Target: tRNA threonylcarbamoyladenosine biosynthesis protein TsaE, from the Terrabacteria group

Target sequence: MDGAGGRRADRRRGAGRGRGGGRPHHARAAGRRGEPLTIRTHNEAETLRVGRVLGSRLRTGDLVALTGELGTGKTVLARGIAAGAGAGGYMASPTFTLVREYSGPVPIYHVDLFRLDPSEAADLGLEEVLERGITVIEWAEKAPFLLRPPMLRVTMLFADGPDERVLHLEAAGEGPAAAVTALAVVGVETD

Starting binder: SRRELIMERAKALLKPLYRFMKEDGVDDITVDQLMEEVQRQMSYVTFTDDEIAELREFAASLI

A model of the two together, with the target as the first chain:
Amino acid sequence: MDGAGGRRADRRRGAGRGRGGGRPHHARAAGRRGEPLTIRTHNEAETLRVGRVLGSRLRTGDLVALTGELGTGKTVLARGIAAGAGAGGYMASPTFTLVREYSGPVPIYHVDLFRLDPSEAADLGLEEVLERGITVIEWAEKAPFLLRPPMLRVTMLFADGPDERVLHLEAAGEGPAAAVTALAVVGVETD
Amino acid sequence: SRRELIMERAKALLKPLYRFMKEDGVDDITVDQLMEEVQRQMSYVTFTDDEIAELREFAASLI
């Protein structure tokens, strides 16, 4: 943000009234949104690196909702995010990834809803998990009742090359917005 | 408690894992197979002997 127009500095504005009006803490925590970002990756290693950059800025309570067709690389991105958030070791996918918890600076949960129906997903009790650590959900559209800020939504699409992908990122909340900003600054134009 | 949440989640995983095995055509699904897969899903958890016995009893009730 360039504040050439003035005010941007930090100060701001006429702070003529002294305080917030309604719900100060909760509204502020949920209100920040980052600029949407679209990026392209050219191979699996780049998708994994994108995940690591995103994960490095996430914090307790942050949700990552991954959507996209089968084979677009949601699992690769989820592994990158877990690694960037500090999950111990590089994780291989199990045969049936349903819910996996990893140790890290905070707990990290990787959830894949592909083969579950919504009632089975509800039975896993994931609402409690969302407040305890960082949660990454593949096929997140199957559990819309879980999707709330702070949240990073990533939509993955095939692109022109066989290994190329397009990622659309939308953030709400401080951690998700910081993750998108970090990715925009670091870039992914290698290779 | 954290152990209670872990046990509740393990039981909730056993149900769809049993269904996946049936859908995938596994004949003669056993408690041992279900226990192996739930342990794989929760590989960072070490269950106590009492917890394993409880999960095995629950798995047997699904079959």

All structures and binding outcomes here were predicted by computation, and none was measured.

## Variant 1: positions 12, 16, 40 and 41

Following Ala12→Val/Pro16→Arg/Arg40→Ser/Gln41→Val, the binder's predicted affinity decreased relative to the starting design. The variant could not be placed on the target with confidence. In the starting binder's first helix, Ala12 lay against target Asp123 and Leu124, and Pro16 against target Leu98 and Leu116. In its second helix, Arg40 had no stable contact, while Gln41 hydrogen-bonded to the target backbone at Phe96 and Leu98. Valine cannot make such side-chain bonds, and arginine may have suited the leucine patch poorly, but no single change could be blamed. The starting design remained the current lead.

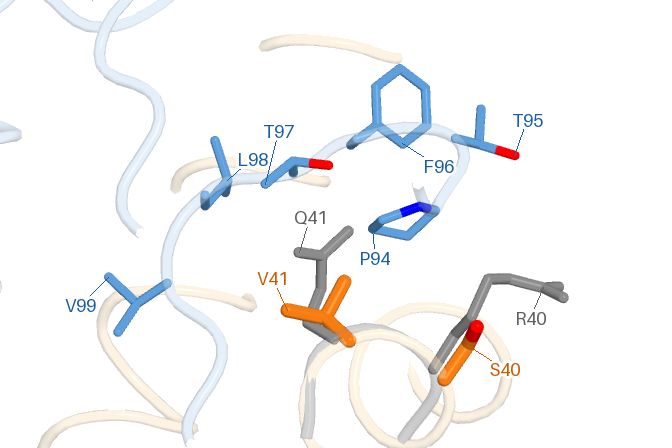
Gln41→Val and Arg40→Ser are overlaid on the earlier pose near target Phe96, Thr97 and Leu98, with old side chains gray, new ones orange and target residues blue. In every panel, a dashed line is a polar contact in that particular model; the text counts only contacts that most of the models share.

## Variant 2: position 19

Here Arg19→His lowered predicted binding. Arg19, in the binder's first helix, had formed a salt bridge with target Glu120 and a hydrogen bond to the backbone of target Arg115. Histidine is shorter and mostly uncharged, so it probably could not replace those interactions. No reliable complex emerged to check this, and Arg19 stayed.

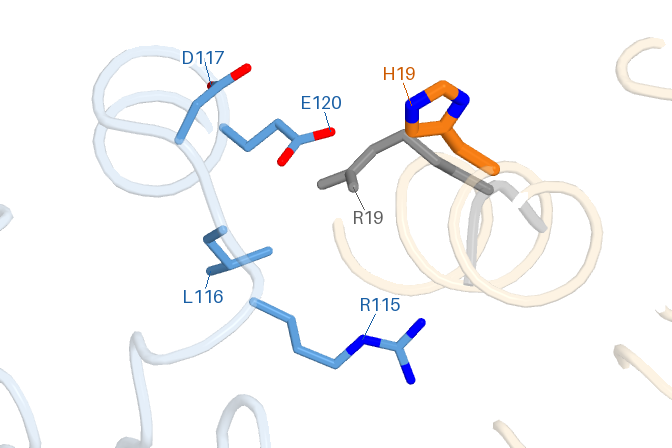
Arg19→His is overlaid on the earlier pose beside target Arg115 and Glu120.

## Variant 3: positions 17, 19, 24 and 44

With Leu17→Phe/Arg19→Ile/Asp24→Arg/Tyr44→Ala, predicted binding weakened. The binding mode became uncertain, leaving only the old contacts to reason from. Binder Leu17 had rested on target Phe96 and Leu98, and the binder's loop residue Tyr44 on target Glu101. Isoleucine removed the charge that paired binder Arg19 with target Glu120, while arginine reversed the charge that paired binder Asp24 with target Arg115. Either could have been costly, as could the altered packing. None of the changes was kept.

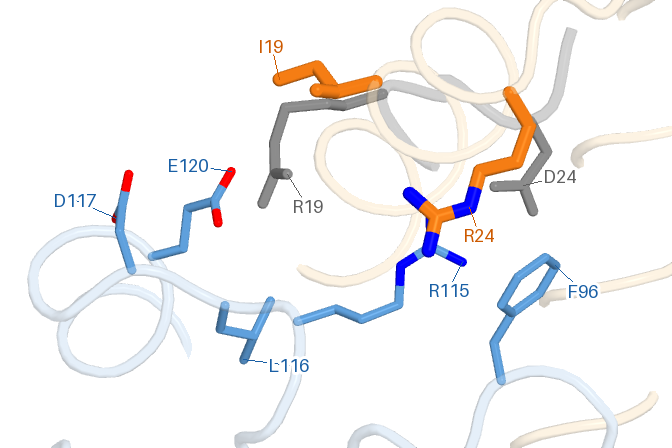
Asp24→Arg and Arg19→Ile are overlaid on the earlier pose near target Arg115 and Glu120.

## Variant 4: position 24

The short version for Asp24→Glu: likely worse binding. Asp24, at the end of the binder's first helix, had formed a salt bridge with target Arg115. Glutamate preserved the charge and added just one methylene group, yet the model no longer settled on a dependable pose. This suggested that the reach of the acid mattered as well as its charge. Aspartate was retained.

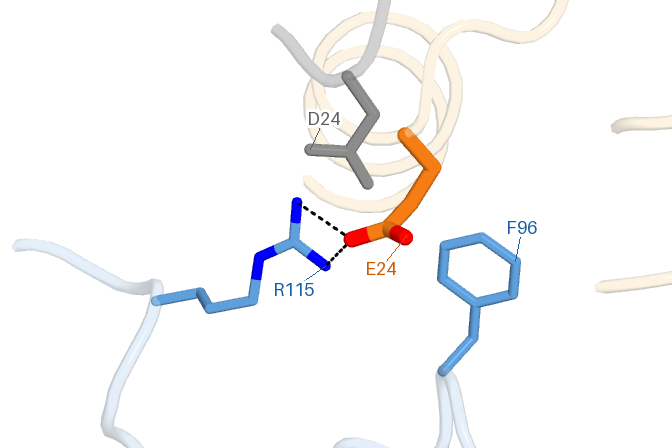
Asp24→Glu is shown with target Phe96 and Arg115.

## Variant 5: positions 9 and 44

With the current lead as the baseline, Arg9→Asn/Tyr44→Trp greatly raised predicted affinity. In the binder's first helix, Arg9 had touched target Val99, whereas Asn9 lay against target Leu124. In the binder's loop, Tyr44 had leaned on target Glu101, whereas Trp44 met Glu128, Val129 and Arg132 on a target helix. The larger indole ring plausibly offered more surface to the valine and to the aliphatic parts of its charged neighbors.

Other contacts shifted too. Binder Arg2 now paired with target Glu128, binder Ser43 hydrogen-bonded to target Glu101, and binder Leu17 lost touch with target Leu98. This variant could not apportion the gain between the changes, and both went into the new lead.

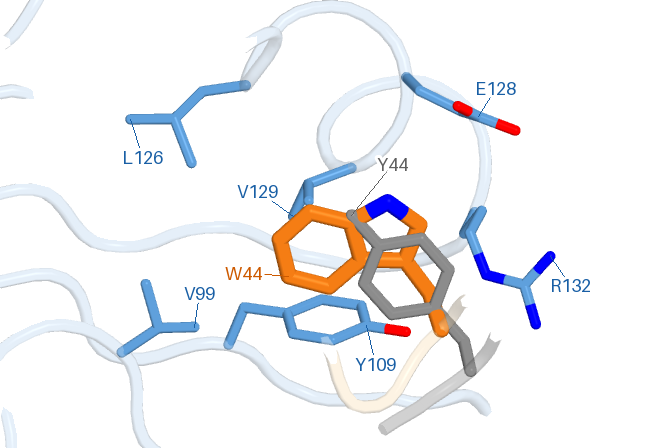
Tyr44→Trp is shown near target Glu128, Val129 and Arg132, with the old binder overlaid on the new pose.

## Variant 6: positions 9 and 23

Following Asn9→Gly/Glu23→Ala, predicted affinity fell sharply from that of the current lead. Both positions lay in the binder's first helix, where Asn9 had contacted target Leu124 and Glu23 had formed a salt bridge with target Arg115. The changes removed the groups responsible, and glycine may also have loosened the helix. No trustworthy pose was available to distinguish these explanations, and the pair was dropped.

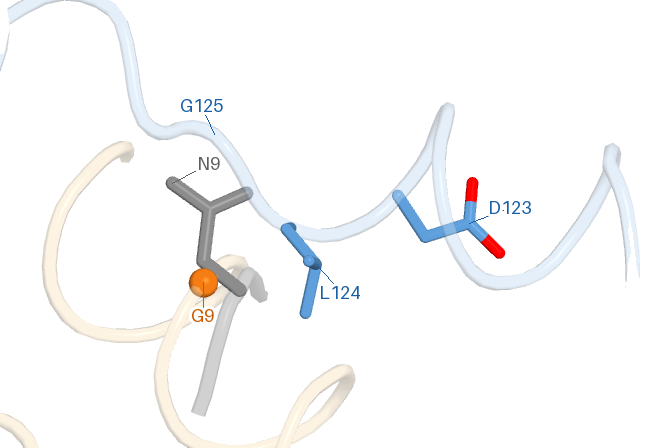
Asn9→Gly is shown beside target Asp123, Leu124 and Gly125.

## Variant 7: positions 2, 20, 44 and 57

Here Arg2→Ile/Phe20→Leu/Trp44→Arg/Glu57→Arg lowered predicted binding by a wide margin. The model could not dock the variant convincingly. Isoleucine gave up the salt bridge from binder Arg2 to target Glu128, and replacing binder Trp44 put a positive charge where the ring had met target Val129 and Arg132. Those were plausible causes, though neither was isolated. Binder Phe20 had contacted target Phe96, Arg115 and Leu116, while Glu57, in the binder's third helix, had no lasting contact. The current lead was unchanged.

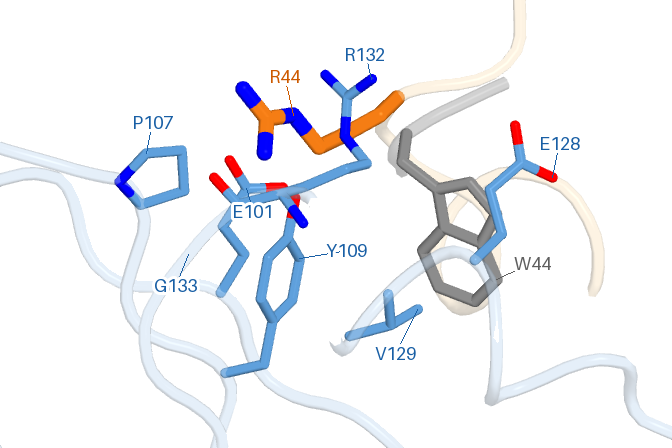
Trp44→Arg is overlaid on the earlier pose near target Glu128, Val129 and Arg132.

## Variant 8: position 16

With Pro16→Val, predicted binding improved substantially. Valine touched the same target residues as proline had, Leu116 and Glu120. Position 16 lay inside the binder's first helix, however, where proline cannot donate a backbone hydrogen bond. Valine restored that ability while staying compact and nonpolar, which may have helped the helix sit against the target. Consistent with this, contacts appeared on either side: binder Asn9 reached target Gly125, and binder Asp24 hydrogen-bonded to target Thr95. This variant became the current lead.

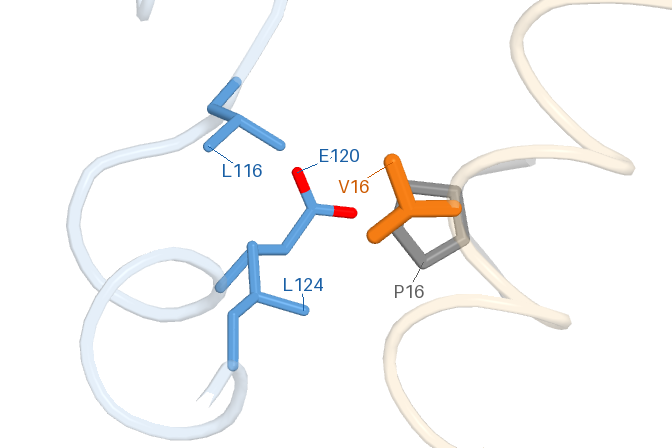
Pro16→Val is shown with target Leu116, Glu120 and Leu124.

## Variant 9: positions 24 and 40

The short version for Asp24→Val/Arg40→Val: likely much worse binding. Binder Asp24 had bonded to target Thr95 and Arg115, but valine only grazed that site. Binder Arg40 had by now been hydrogen-bonding to target Thr97, and its replacement made no stable contact. Backbone hydrogen bonds from binder Phe20 to target Arg115, and from binder Gln41 to target Phe96, also disappeared. Removing the polar groups seemed to loosen both helices' hold on these target loops. Neither change was carried forward.

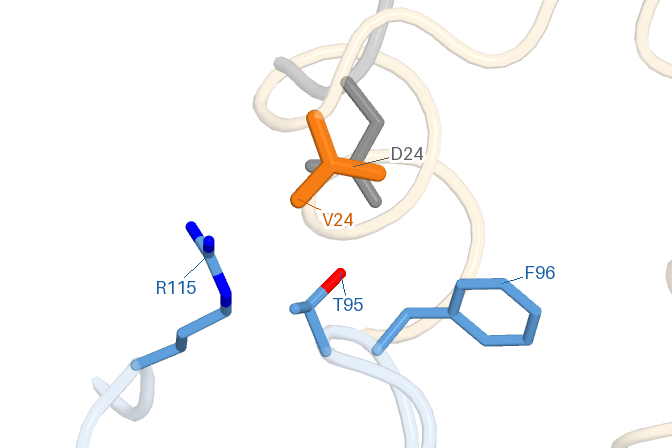
Asp24→Val is shown beside target Thr95, Phe96 and Arg115.

## Variant 10: position 43

Against the current lead, Ser43→Thr kept predicted affinity at about baseline. Threonine preserved the hydroxyl group of this binder loop residue, along with its hydrogen bond and packing with target Glu101. Binder Glu37 gained contacts with target Pro94 and Thr95. Meanwhile binder Asp24 lost its bond to target Thr95, and binder Gln41 lost contacts with target Thr97 and Leu98. The gains and losses apparently balanced, and serine stayed.

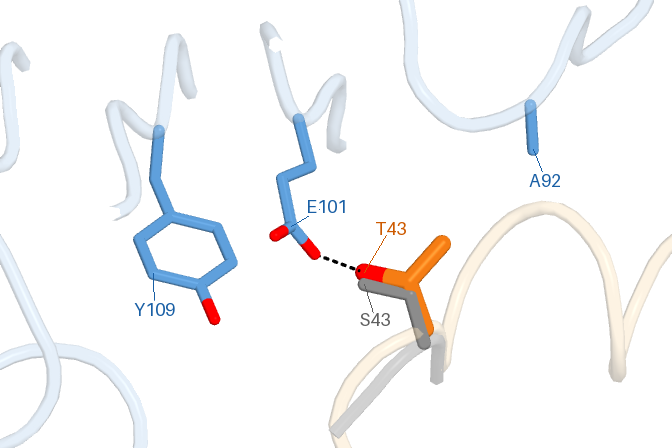
Ser43→Thr is shown near target Glu101 and Tyr109.

## Variant 11: position 9

Following Asn9→Arg, predicted affinity decreased relative to the current lead. Arginine kept the contacts with target Leu124 and Gly125 and added salt bridges to target Glu127 and Glu128, while binder Trp44 picked up target Tyr109. It lost, however, the hydrogen bond that Asn9 had been making to the backbone of target Asp123. A short amide bonded to the backbone may have been worth more than flexible surface ion pairs, which compete with water. Asn9 was kept, and the comparison suggested that it had contributed to the gain in variant 5.

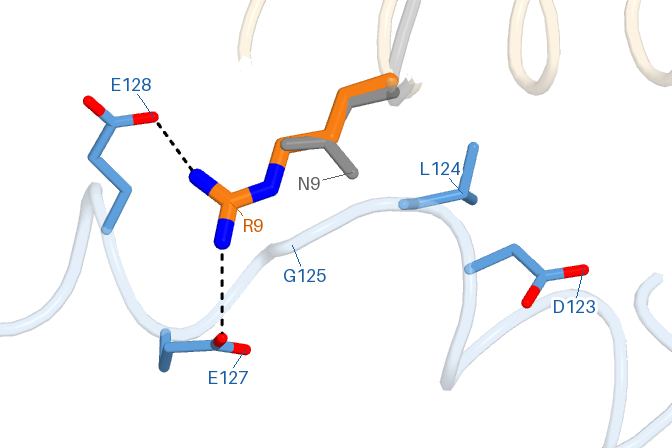
Asn9→Arg is shown with target Asp123, Leu124, Gly125, Glu127 and Glu128.

## Variant 12: positions 37 and 40

Here Glu37→Lys/Arg40→Met lowered predicted binding. In the binder's second helix, Glu37 had lain against target Phe96 and Arg40 had hydrogen-bonded to target Thr97. Neither replacement held a contact. Binder Met21 and Gln41 also lost interactions with target Phe96, and binder Asp24 lost its bond to target Thr95. The original pair probably helped seat the binder on this target loop, and both residues were retained.

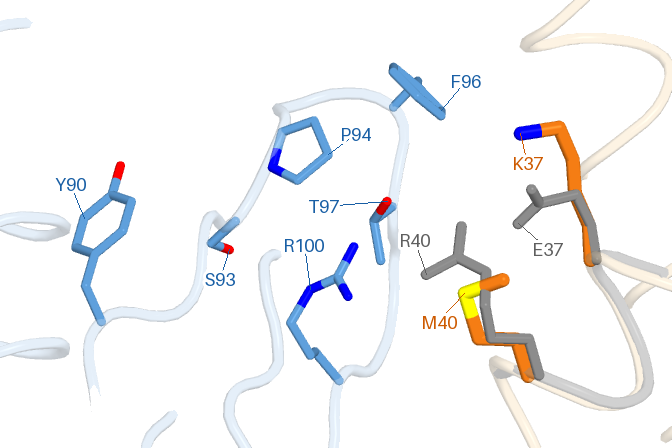
Arg40→Met and Glu37→Lys are shown near target Pro94, Phe96 and Thr97.

## Variant 13: positions 9, 13, 16 and 37

With Asn9→His/Leu13→Val/Val16→Tyr/Glu37→Val, predicted binding weakened severely. No credible pose was found. Binder Asn9 had bonded to the target's Asp123 backbone, and binder Leu13 had covered target Leu124, which the shorter valine might not reach. Tyrosine may have crowded the space that binder Val16 filled beside target Leu116 and Glu120. The contact between binder Glu37 and target Phe96 was also at stake. These effects could not be separated, and the current lead stood.

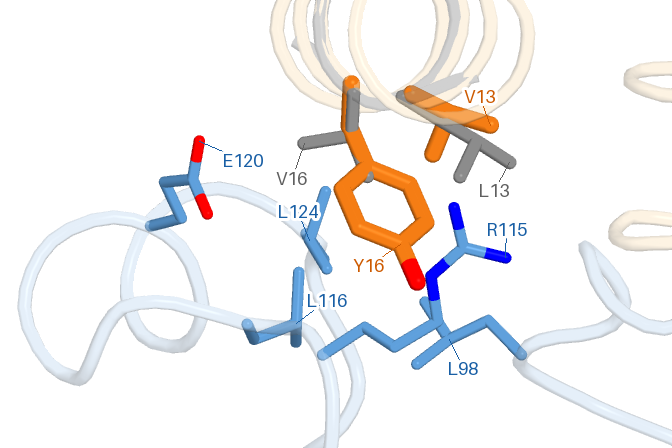
Val16→Tyr and Leu13→Val are overlaid on the earlier pose near target Leu116, Glu120 and Leu124.

## Variant 14: positions 6, 7, 20 and 28

The short version for Ile6→Leu/Met7→Gln/Phe20→Leu/Asp28→Gly: likely better binding. Binder Leu20 kept the contacts with target Phe96 and Arg115, including the backbone hydrogen bond, but touched target Leu98 instead of Leu116. A branched aliphatic side chain may have fitted that hydrophobic patch well. Leucine had also appeared here in variant 7, so that variant's predicted loss more likely came from its other changes.

Early in the binder's first helix, Leu6 only brushed target Glu128, and position 7 stayed off the interface, as did loop position 28. Binder Asn9 lost contact with target Gly125. The contacts did not clearly assign the gain to any one change, and all four were carried forward.

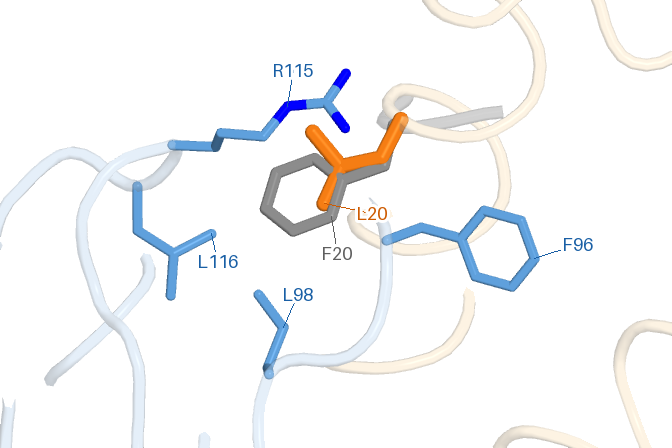
Phe20→Leu is shown among target Phe96, Leu98, Arg115 and Leu116.

## Variant 15: positions 13, 23, 26 and 40

With the current lead as the baseline, Leu13→His/Glu23→Arg/Val26→Ala/Arg40→Ser greatly lowered predicted affinity. Binder His13 still touched target Leu124 and added a hydrogen bond to its backbone, and binder Asn9 regained target Gly125. At binder position 23, however, the salt bridge to target Arg115 gave way to a glancing contact between like charges. Binder Arg19 and Leu20 both lost backbone hydrogen bonds with that arginine, and Leu20 left target Leu98. Binder positions 26 and 40 lost only faint contacts with the target's Pro94–Thr97 loop. Disruption around target Arg115 seemed the likeliest cause, though it was not isolated, and the changes were discarded.

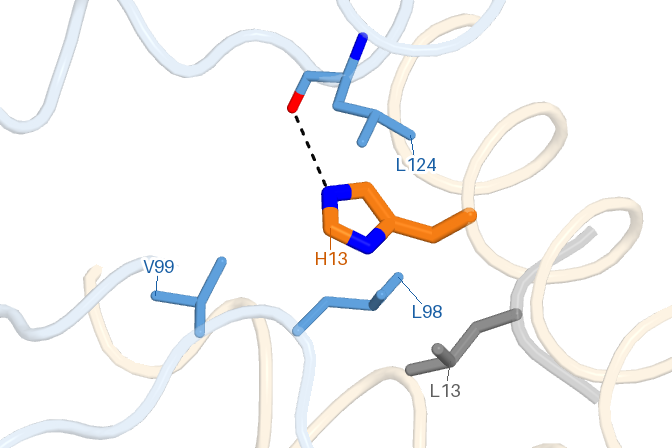
Leu13→His is shown near target Leu98, Val99 and Leu124.

## The resulting design

Variant 14 was the best design overall, with a confidently modelled interface and far better predicted binding than the start. It carried Ile6→Leu/Met7→Gln/Arg9→Asn/Pro16→Val/Phe20→Leu/Tyr44→Trp and the loop change Asp28→Gly.

Final binder: SRRELLQENAKALLKVLYRLMKEDGVDGITVDQLMEEVQRQMSWVTFTDDEIAELREFAASLI

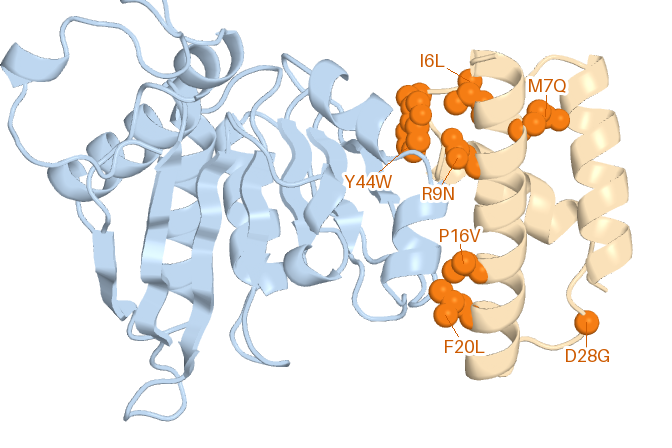
The final complex is shown with the target pale blue, the binder pale orange and the side chains that differ from the start as orange spheres.

## What the target wanted

The predictions favored a first binder helix with compact nonpolar residues along its contact face: Leu13 against target Leu124, Val16 against target Leu116, and Leu20 against target Phe96 and Leu98. Around them, they favored a short amide at binder position 9 for the target's Asp123 backbone, Arg19 for target Glu120, and the acids Glu23 and Asp24 for target Arg115.

The favored designs also held the target's Phe96–Val99 stretch with binder Glu37 and the backbone-binding Gln41, with Arg40 nearby. Either serine or threonine at binder position 43 served target Glu101. A large aromatic, Trp44, covered target Val129 and its neighbors, while binder Arg2 paired with target Glu128.

The clearest things to avoid in the binder, according to single changes, were proline at position 16, arginine at 9, histidine at 19 and even the conservative glutamate at 24. Combined changes also argued against removing or reversing the negative charge facing target Arg115, and against giving up the tryptophan. Extra salt bridges or hydrogen bonds did not improve predicted binding when they came with the loss of established bonds to the target's backbone.